# Fitting an antibody to a PepSY domain

How can an antibody grip a surface where greasy side chains lie among charges and exposed backbone? Covering the hydrophobic parts releases water, but burying polar groups without partners costs energy. That is the problem posed by this PepSY domain-containing protein from Caulobacteraceae.

Target: MSRLVLTFAALAVLTPAIGHASSPDAWAAFQADVRAKCLAAAQAQGMKTPEVIVHPLGTEAYGVAVLREGTDKRICVYGKQSKKVELTPAT

Starting antibody Fv: VH: QVQLVQSGAEVKKPGSSVKVSCKASGGSLSNSYISWVRQAPGQGLEWMGGISRSQGYLNYAQKFQGRVTITADESTSTAYMELSSLRSEDTAVYYCARSISSENAWKYDVWGKGTTVTVSS VL: QSVLTQPPSVSAAPGQKVTISCSGSSSNHVFPFFSWYQQLPGTAPKLLIYDNSKRPSGIPDRFSGSKSGTSATLGITGLQTGDEADYYCGTSDLWSNFEWVFGGGTKLTVL

Structure prediction before any mutation:
């Protein structure tokens, strides 16, 4: 990572003056984004209409969702800073 | 600093209901996740359910399905837990616990002092 | 079956170190980010550790947490008689719409 990237990321992270427990609208938007991106990632990997359950709090750095379709179960990890998702392999 | 102030002890007969209140003082419930946790005498902690009004989240432990109702009134900063069809096994201390803001990890960093509910005939 | 298993009791002398385990009964049921709570006799629980290893403000560094897979460990060094309490781990159950679960609790006796 370049120092310029870390500087912009640090500035974005340092705006947690809104306290991570953001306003109701911001929290709703966050959960909607987790749901939408996790669903899209699951569909890109062959799931059709999985049930998507978003963890109410996640972790400090991550949003988390579970996707279920039949016996196919996956965990989706959403980077709060990057706003990108990764899906665990099918188990 | 946020404090959770719970309603006083209750003595109830079997078959009745109890409603315990949990008031947030020094803060608001609007950006909070409030859970209810009980502890029977000599037993461990048992999660009953939780509510976040801002996230539209309401969830109950499967064990309490159909008997527990959790609500929150943001205008009074008060959460409620109502348990119906009480039995002697429901004798316990009932805690409310809140996840407090700047780090959204699932952690219960503020607890009420507990409300003792005794169910006896 | 219990989702999180803790030993019912542990003991050690003042000044010693103790660890308390918290094991998931099935690796695909537990969210792998644990918190730990201390309950002194007659009091409400108190948060010690969150996100596996982070201490909230005011918790001394002789309390530590770690995770391996779906199991968590609380470590306490420099034991004091005031550490005599019940200790609970907690996390989400992934397959019950993230219901919270506590371990059964561990009673620490300081001899």
């Amino acid at each position: 990572m370049s120092r310029l990237v870390l500087t912009f990321a640090a500035l974005a992270v340092l705006t947690p003056a809104i306290g991570h427990a953001s306003s109701p609208d911001a929290w709703a938007a966050f959960q909607a984004d987790v749901r939408a991106k996790c669903l899209a990632a699951a569909q890109a990997q062959g799931m059709k209409t999985p049930e998507v359950i978003v963890h109410p709090l996640g972790t400090e750095a991550y949003g988390v969702a579970v996707l279920r379709e039949g016996t196919d179960k996956r965990i989706c990890v959403y980077g709060k800073q990057s706003k990108k998702v990764e899906l665990t392999p099918a188990t | 600093q946020v404090q959770l102030v719970q309603s006083g002890a209750e003595v109830k007969k079997p078959g009745s209901s109890v409603k315990v209140s949990c008031k947030a003082s020094g803060g608001s419930l609007s950006n909070s996740y409030i859970s209810w946790v009980r502890q029977a005498p000599g037993q461990g902690l048992e999660w009953m359910g939780g509510i976040s009004r801002s996230q539209g989240y309401l969830n109950y432990a499967q064990k309490f399905q159909g008997r527990v109702t959790i609500t929150a009134d943001e205008s009074t900063s008060t959460a409620y837990m109502e348990l119906s069809s009480l039995r002697s096994e429901d004798t316990a201390v009932y805690y409310c616990a809140r996840s407090i803001s700047s780090e959204n990890a699932w952690k219960y960093d503020v607890w009420g002092k507990g409300t003792t509910v005794t169910v006896s005939s | 079956q219990s989702v999180l298993t803790q030993p019912p009791s542990v003991s050690a002398a003042p000044g010693q170190k103790v660890t308390i385990s918290c094991s998931g009964s099935s690796s695909n049921h537990v969210f792998p980010f644990f918190s730990w709570y201390q309950q002194l006799p007659g009091t409400a629980p108190k948060l010690l550790i969150y996100d596996n290893s982070k201490r909230p403000s005011g918790i001394p560094d002789r309390f530590s947490g770690s995770k391996s897979g779906t199991s968590a460990t609380l470590g306490i060094t420099g034991l004091q008689t005031g550490d005599e309490a019940d200790y609970y781990c907690g996390t989400s159950d992934l397959w019950s719409n993230f219901e919270w679960v506590f371990g059964g609790g561990t009673k620490l006796t300081v001899l």

All structures and binding effects here are computational predictions, not measurements. HC and LC mark the antibody's heavy and light chains, each numbered sequentially; residues without a prefix belong to the target.

## HC Q55R + LC S92L + LC W95F

What do these substitutions do to the starting antibody? The design ranks better and becomes the best so far.

In a shifted pose, HC R55 still lies against W27 but hydrogen-bonds to P56's backbone, whereas glutamine bonded to W27. LC L92 gives up serine's hydrogen bond to H55. LC F95 trades tryptophan's packing against V66, R68 and K73 for a backbone hydrogen bond to K73. No single substitution can claim the gain.

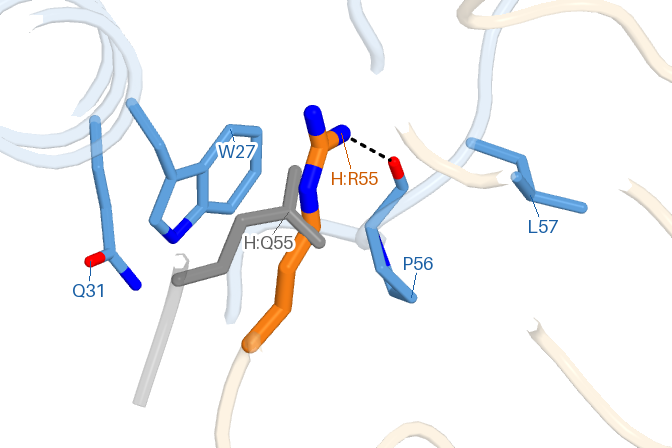
HC Q55R near W27, Q31, P56 and L57, with the old side chain gray, the new one orange and target residues blue. In every panel, a dashed line is a polar contact in that particular model; the text follows the consensus of the predictions, so the two can differ.

## HC S102D

Does a negative charge in HC CDR3 matter? The ranking is about the same, so serine stays. Neither side chain touches the target steadily, which probably leaves the charge little to do.

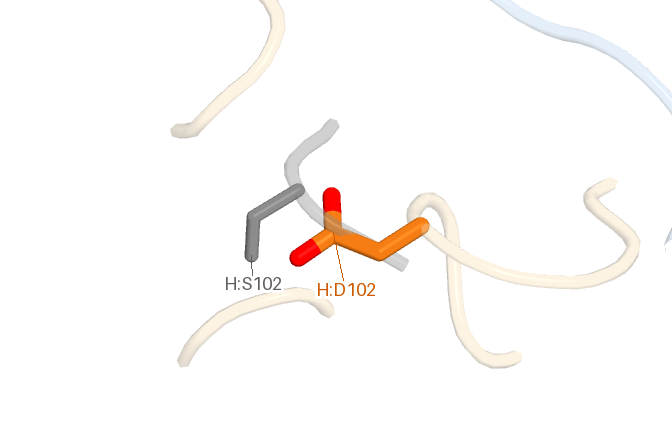
HC S102D, with no target residue close enough to draw.

## LC D51N

What about removing a charge from LC CDR2? This design ranks far worse.

LC D51 hydrogen-bonds to E60's backbone despite sitting near its negative charge. Asparagine might be expected to ease that repulsion, yet no reliable complex emerges. Perhaps the carboxylate is the better hydrogen-bond acceptor here.

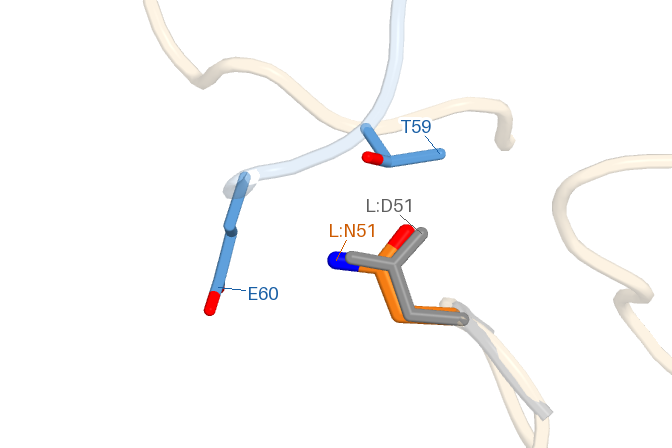
LC D51N overlaid on the earlier pose, near T59 and E60.

## HC Y33W + HC A105F + LC N97L

Does more hydrophobic bulk help? The design is predicted to bind more weakly.

Beforehand, HC Y33 rests against P56 and L57, HC A105 grazes L57 and G58, and LC N97 hydrogen-bonds to R68. Crowding or the loss of that polar partner could be responsible, but the new arrangement is too uncertain to tell.

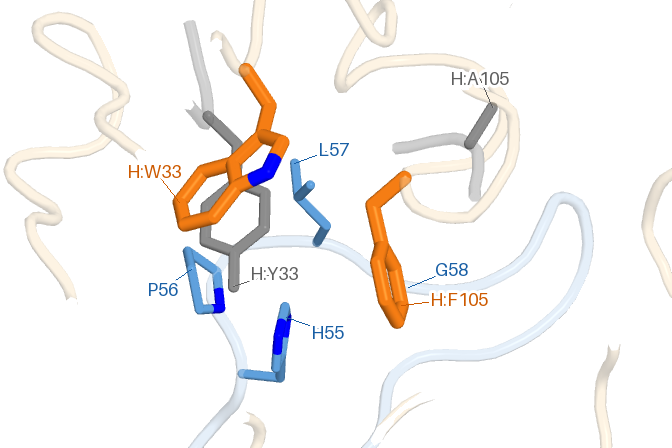
HC A105F + HC Y33W near H55, P56, L57 and G58.

## HC Y33R + HC Y57N + HC I100T

How does a more polar heavy chain fare? It ranks far worse.

The tyrosines together cover I53, H55, P56 and L57, while HC I100 has no lasting contact. Losing that aromatic cover is a plausible cause, though the variant cannot be placed with confidence.

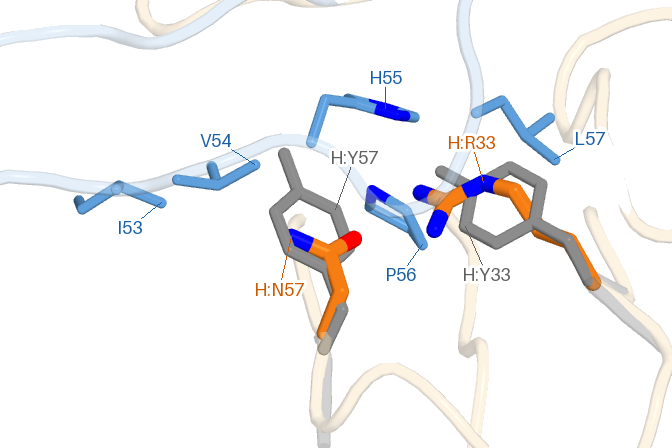
HC Y57N + HC Y33R overlaid on the earlier pose, near I53 and H55–L57.

## HC Y33H + HC Y57D + LC F33W

Can histidine, aspartate and tryptophan stand in for these aromatics? The result ranks worse.

As the antibody shifts, HC H33 keeps L57 but loses P56, which HC D57 only brushes. LC W33 loses phenylalanine's contacts with T59 and Y62. Thinner packing from both chains may explain the decline.

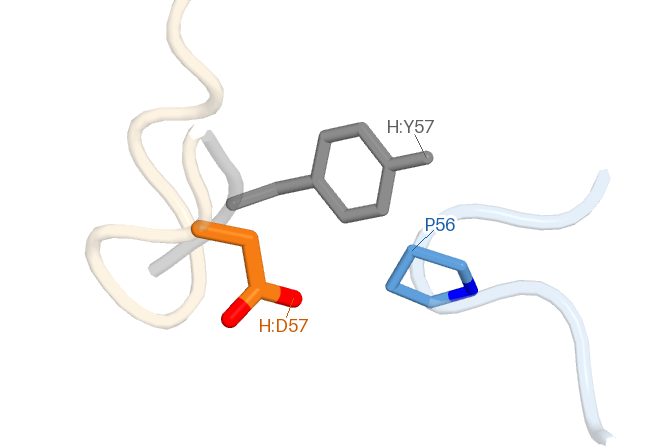
HC Y57D near P56, with the old binder overlaid on the new pose.

## HC E103K + HC W106F

What comes of a charge reversal and a smaller ring? The ranking is essentially unchanged, and neither is kept.

HC K103 skims T59, E60 and K80, where glutamate had no steady partner. In the shifted complex, HC F106 retains H55, L57 and G58 but loses T59 and the backbone hydrogen bond to G58.

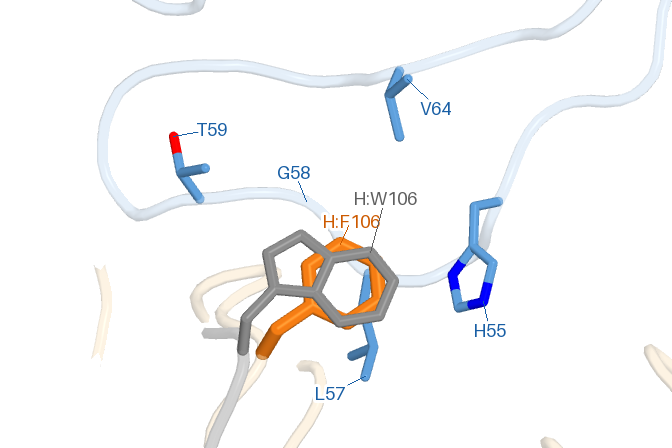
HC W106F near H55, L57, G58, T59 and V64.

## HC Y57E + LC F33W

Does glutamate suit HC CDR2 when paired with tryptophan in LC CDR1? Predicted binding is weaker.

No dependable structure results. A carboxylate seems a poor replacement for tyrosine against I53, H55 and P56, but the larger LC ring could also disturb packing at T59 and Y62.

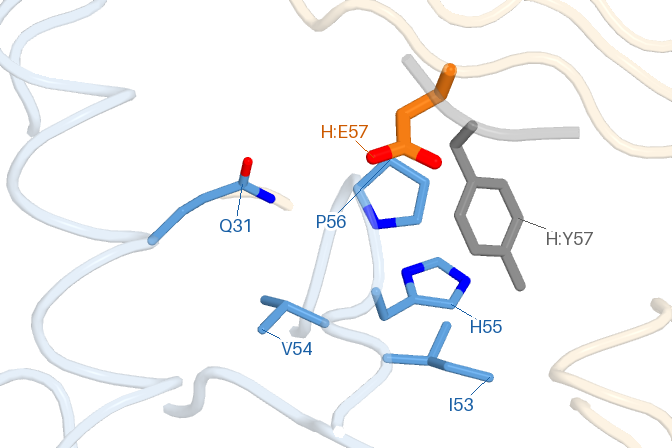
HC Y57E near Q31, I53, V54, H55 and P56.

## HC Y33V + HC S52T + HC S99K

What if all three HC loops change together? The design ranks worse.

HC Y33 touches P56 and L57, HC S52 touches P56, and HC S99 just reaches L57. All the substitutions therefore alter one patch, and with the new binding geometry unresolved, their effects cannot be separated.

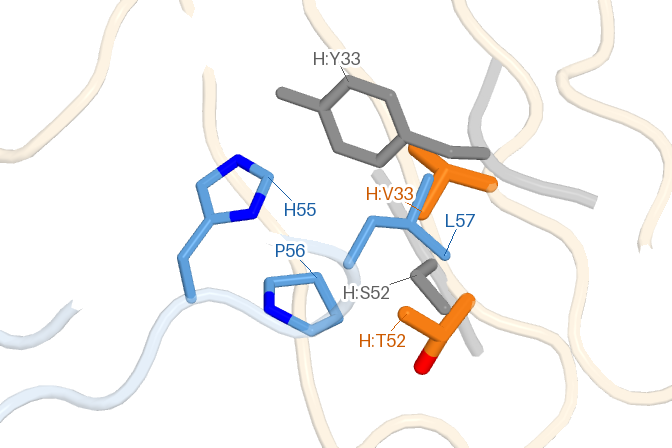
HC Y33V + HC S52T near H55, P56 and L57.

## LC F95S + LC E99G

Do smaller residues change how LC CDR3 performs? The design ranks about level and is set aside.

The pose moves, and LC S95 loses the backbone hydrogen bond to K73. LC position 99 has no steady contact either way. At this stage, the phenyl ring appears to contribute little.

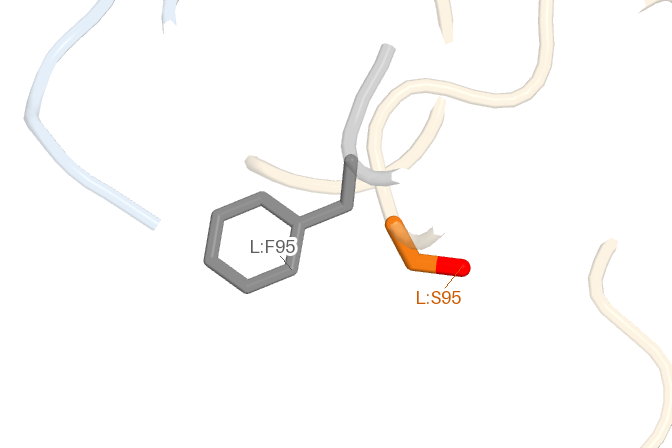
LC F95S, with the old binder overlaid on the new pose and no target residue close enough to draw.

## HC A105F + LC N97K

How does this phenylalanine fare with a lysine? The pair ranks far worse.

The complex is too uncertain to read. Lysine would replace R68's hydrogen-bond partner with a like charge, and phenylalanine may crowd L57 and G58.

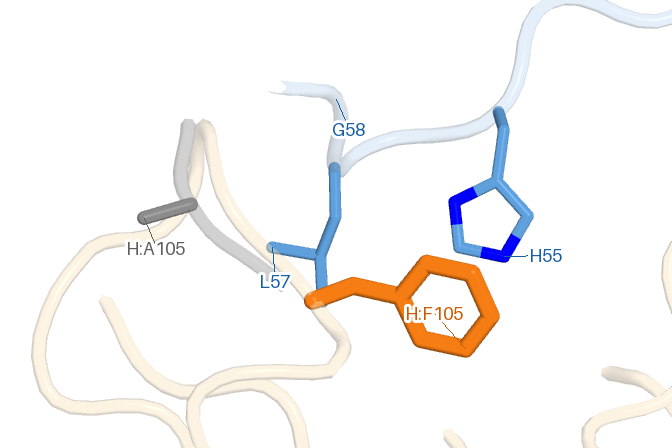
HC A105F overlaid on the earlier pose, near H55, L57 and G58.

## HC W106F + LC V30G

What happens when the smaller HC ring accompanies a glycine? The design is predicted to bind more tightly, and both substitutions carry forward.

HC F106 again keeps H55, L57 and G58, while LC G30 grazes I75, where valine had no steady contact. The antibody resettles: LC L92 meets H55, LC L94 meets V64, and LC F95 exchanges its K73 bond for packing against V66. Glycine's flexibility may permit this fit, but it is never tested alone.

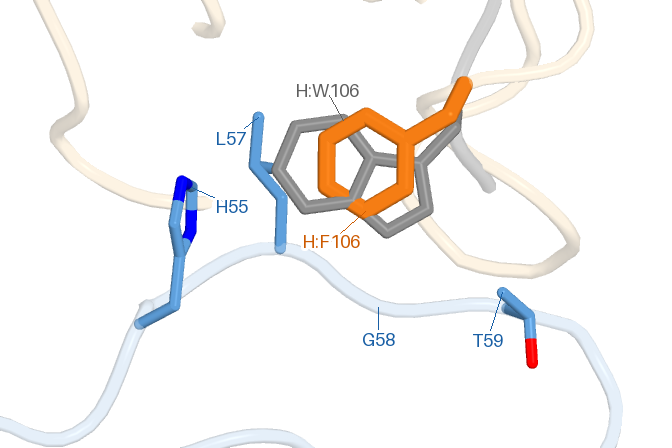
HC W106F near H55, L57, G58 and T59.

## HC Y57G

Can this position do without a side chain? The design ranks far worse.

Tyrosine spans H55, P56 and L57; glycine hardly reaches P56. The pose shifts, and HC F106 loses L57, although HC K107 gains a salt bridge to E60. This isolated substitution suggests that the tyrosine matters, probably by covering the loop.

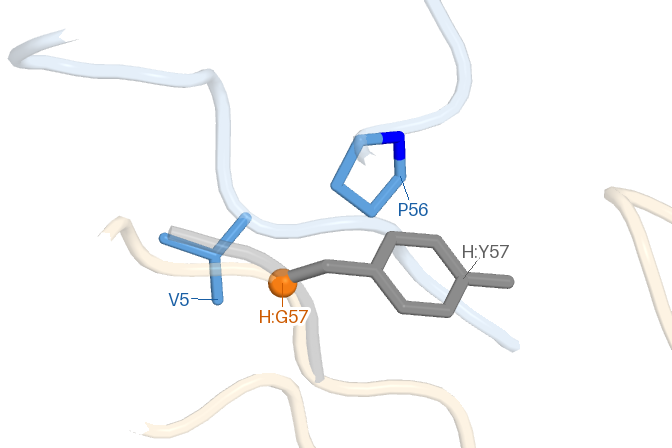
HC Y57G near V5 and P56, with the old binder overlaid on the new pose.

## HC N104H + HC F106Y

Does HC CDR3 benefit from polar rings? Predicted binding is far weaker.

HC H104 stays against T59 and E60 but loses asparagine's hydrogen bond to E60. HC Y106 gains a hydrogen bond to H55 while leaving L57 and G58. The new bond apparently fails to repay those losses.

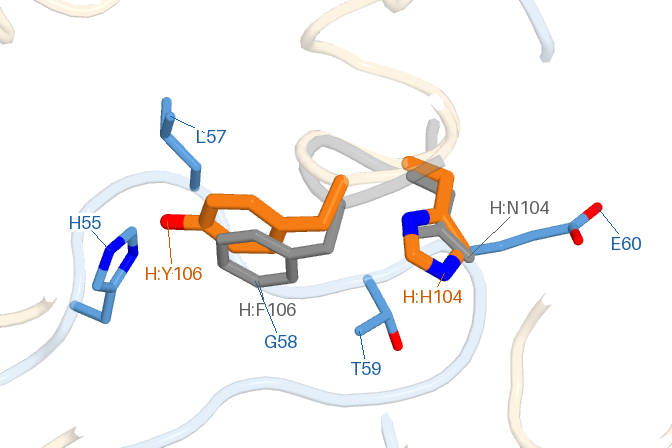
HC F106Y + HC N104H near H55 and L57–E60.

## LC P32L

What does leucine do in place of proline? It ranks better, making this the best design so far.

Proline only brushes V77, whereas leucine nestles against V64 and V77, likely burying more hydrophobic surface. Elsewhere, HC F106 trades H55 for V64, HC K107 pairs with E60, and LC F95's backbone bonds to R68. HC Y57 retains only P56.

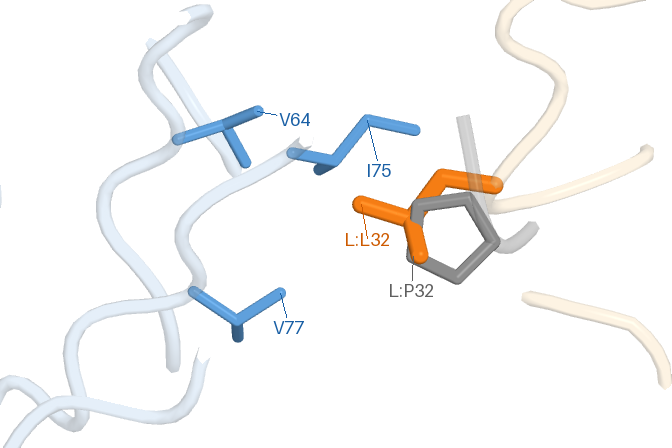
LC P32L near V64, I75 and V77.

## HC Y57L + LC G30Q + LC L94I

How do leucine, glutamine and isoleucine fare together? The combination ranks far worse.

HC L57 keeps P56 and LC Q30 settles against I75, but LC I94 loses V64 while retaining I75. LC F95 also loses R74 and its R68 bond. Branching nearer the backbone may unsettle LC CDR3, though the other substitutions could contribute.

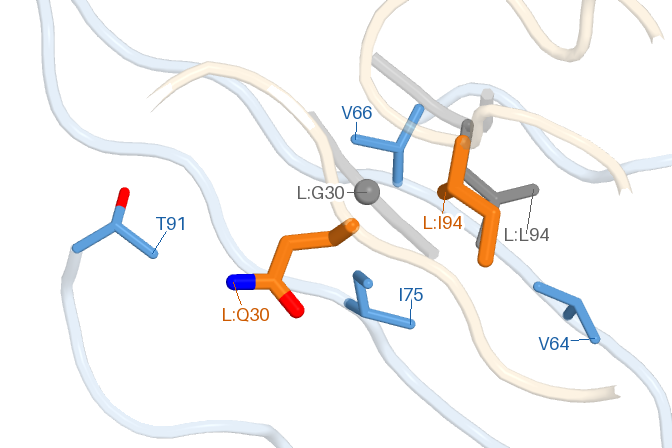
LC L94I + LC G30Q near V64, V66, I75 and T91.

## HC Y57E + HC F106Y + LC L94V

And glutamate, tyrosine and valine? This design is predicted to bind far more weakly.

HC E57 still touches P56, but HC Y106 keeps only T59, losing G58 and V64. LC V94 swaps V64 for V66, and LC L32 leaves V77. Poorer coverage of the hydrophobic patch is a possible cause.

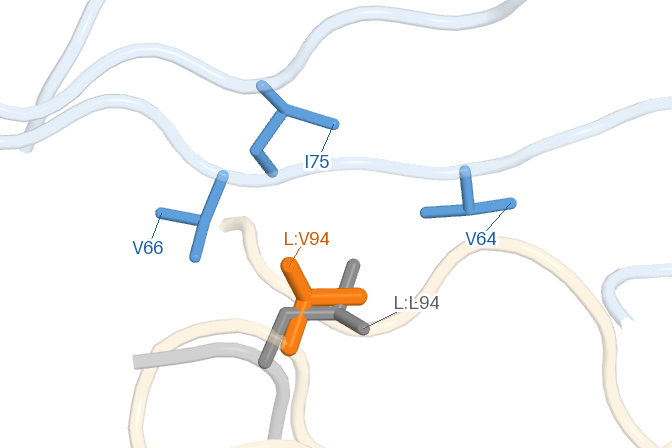
LC L94V near V64, V66 and I75.

## What this target wants

The best design overall carries HC Q55R + HC W106F + LC V30G + LC P32L + LC S92L + LC W95F. It ranks far better than the start, with a confidently predicted interface.

Final sequence: VH: QVQLVQSGAEVKKPGSSVKVSCKASGGSLSNSYISWVRQAPGQGLEWMGGISRSRGYLNYAQKFQGRVTITADESTSTAYMELSSLRSEDTAVYYCARSISSENAFKYDVWGKGTTVTVSS VL: QSVLTQPPSVSAAPGQKVTISCSGSSSNHGFLFFSWYQQLPGTAPKLLIYDNSKRPSGIPDRFSGSKSGTSATLGITGLQTGDEADYYCGTLDLFSNFEWVFGGGTKLTVL

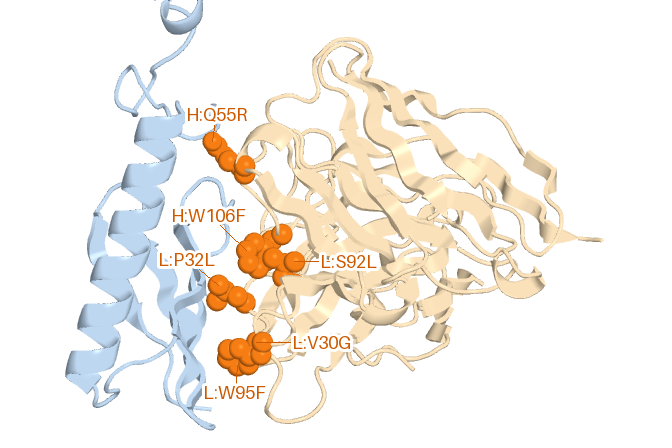
The final complex, with the target pale blue, the binder pale orange and substituted side chains as orange spheres.

The predictions favor hydrophobic cover for the target's strands: LC L32 and LC L94 around V64, I75 and V77, with LC F95 and LC F98 around V66. Along the H55–Y62 stretch, they favor aromatics at HC Y33, HC Y57, HC F106 and LC F33, while HC R55 lies against W27 and L57.

Polar contacts complete the fit. HC N104 hydrogen-bonds to E60, HC K107 pairs with its charge, HC E103 pairs with K80, and the backbone at HC E103 and HC A105 bonds to the target's loop.

The clearest substitutions to avoid are HC Y57G and LC D51N, even though LC D51 sits near a like charge. Replacing HC Y33 or LC N97, and introducing HC A105F, HC F106Y, LC F33W or a beta-branched residue at LC 94, also look unfavorable, though that evidence comes only from combinations.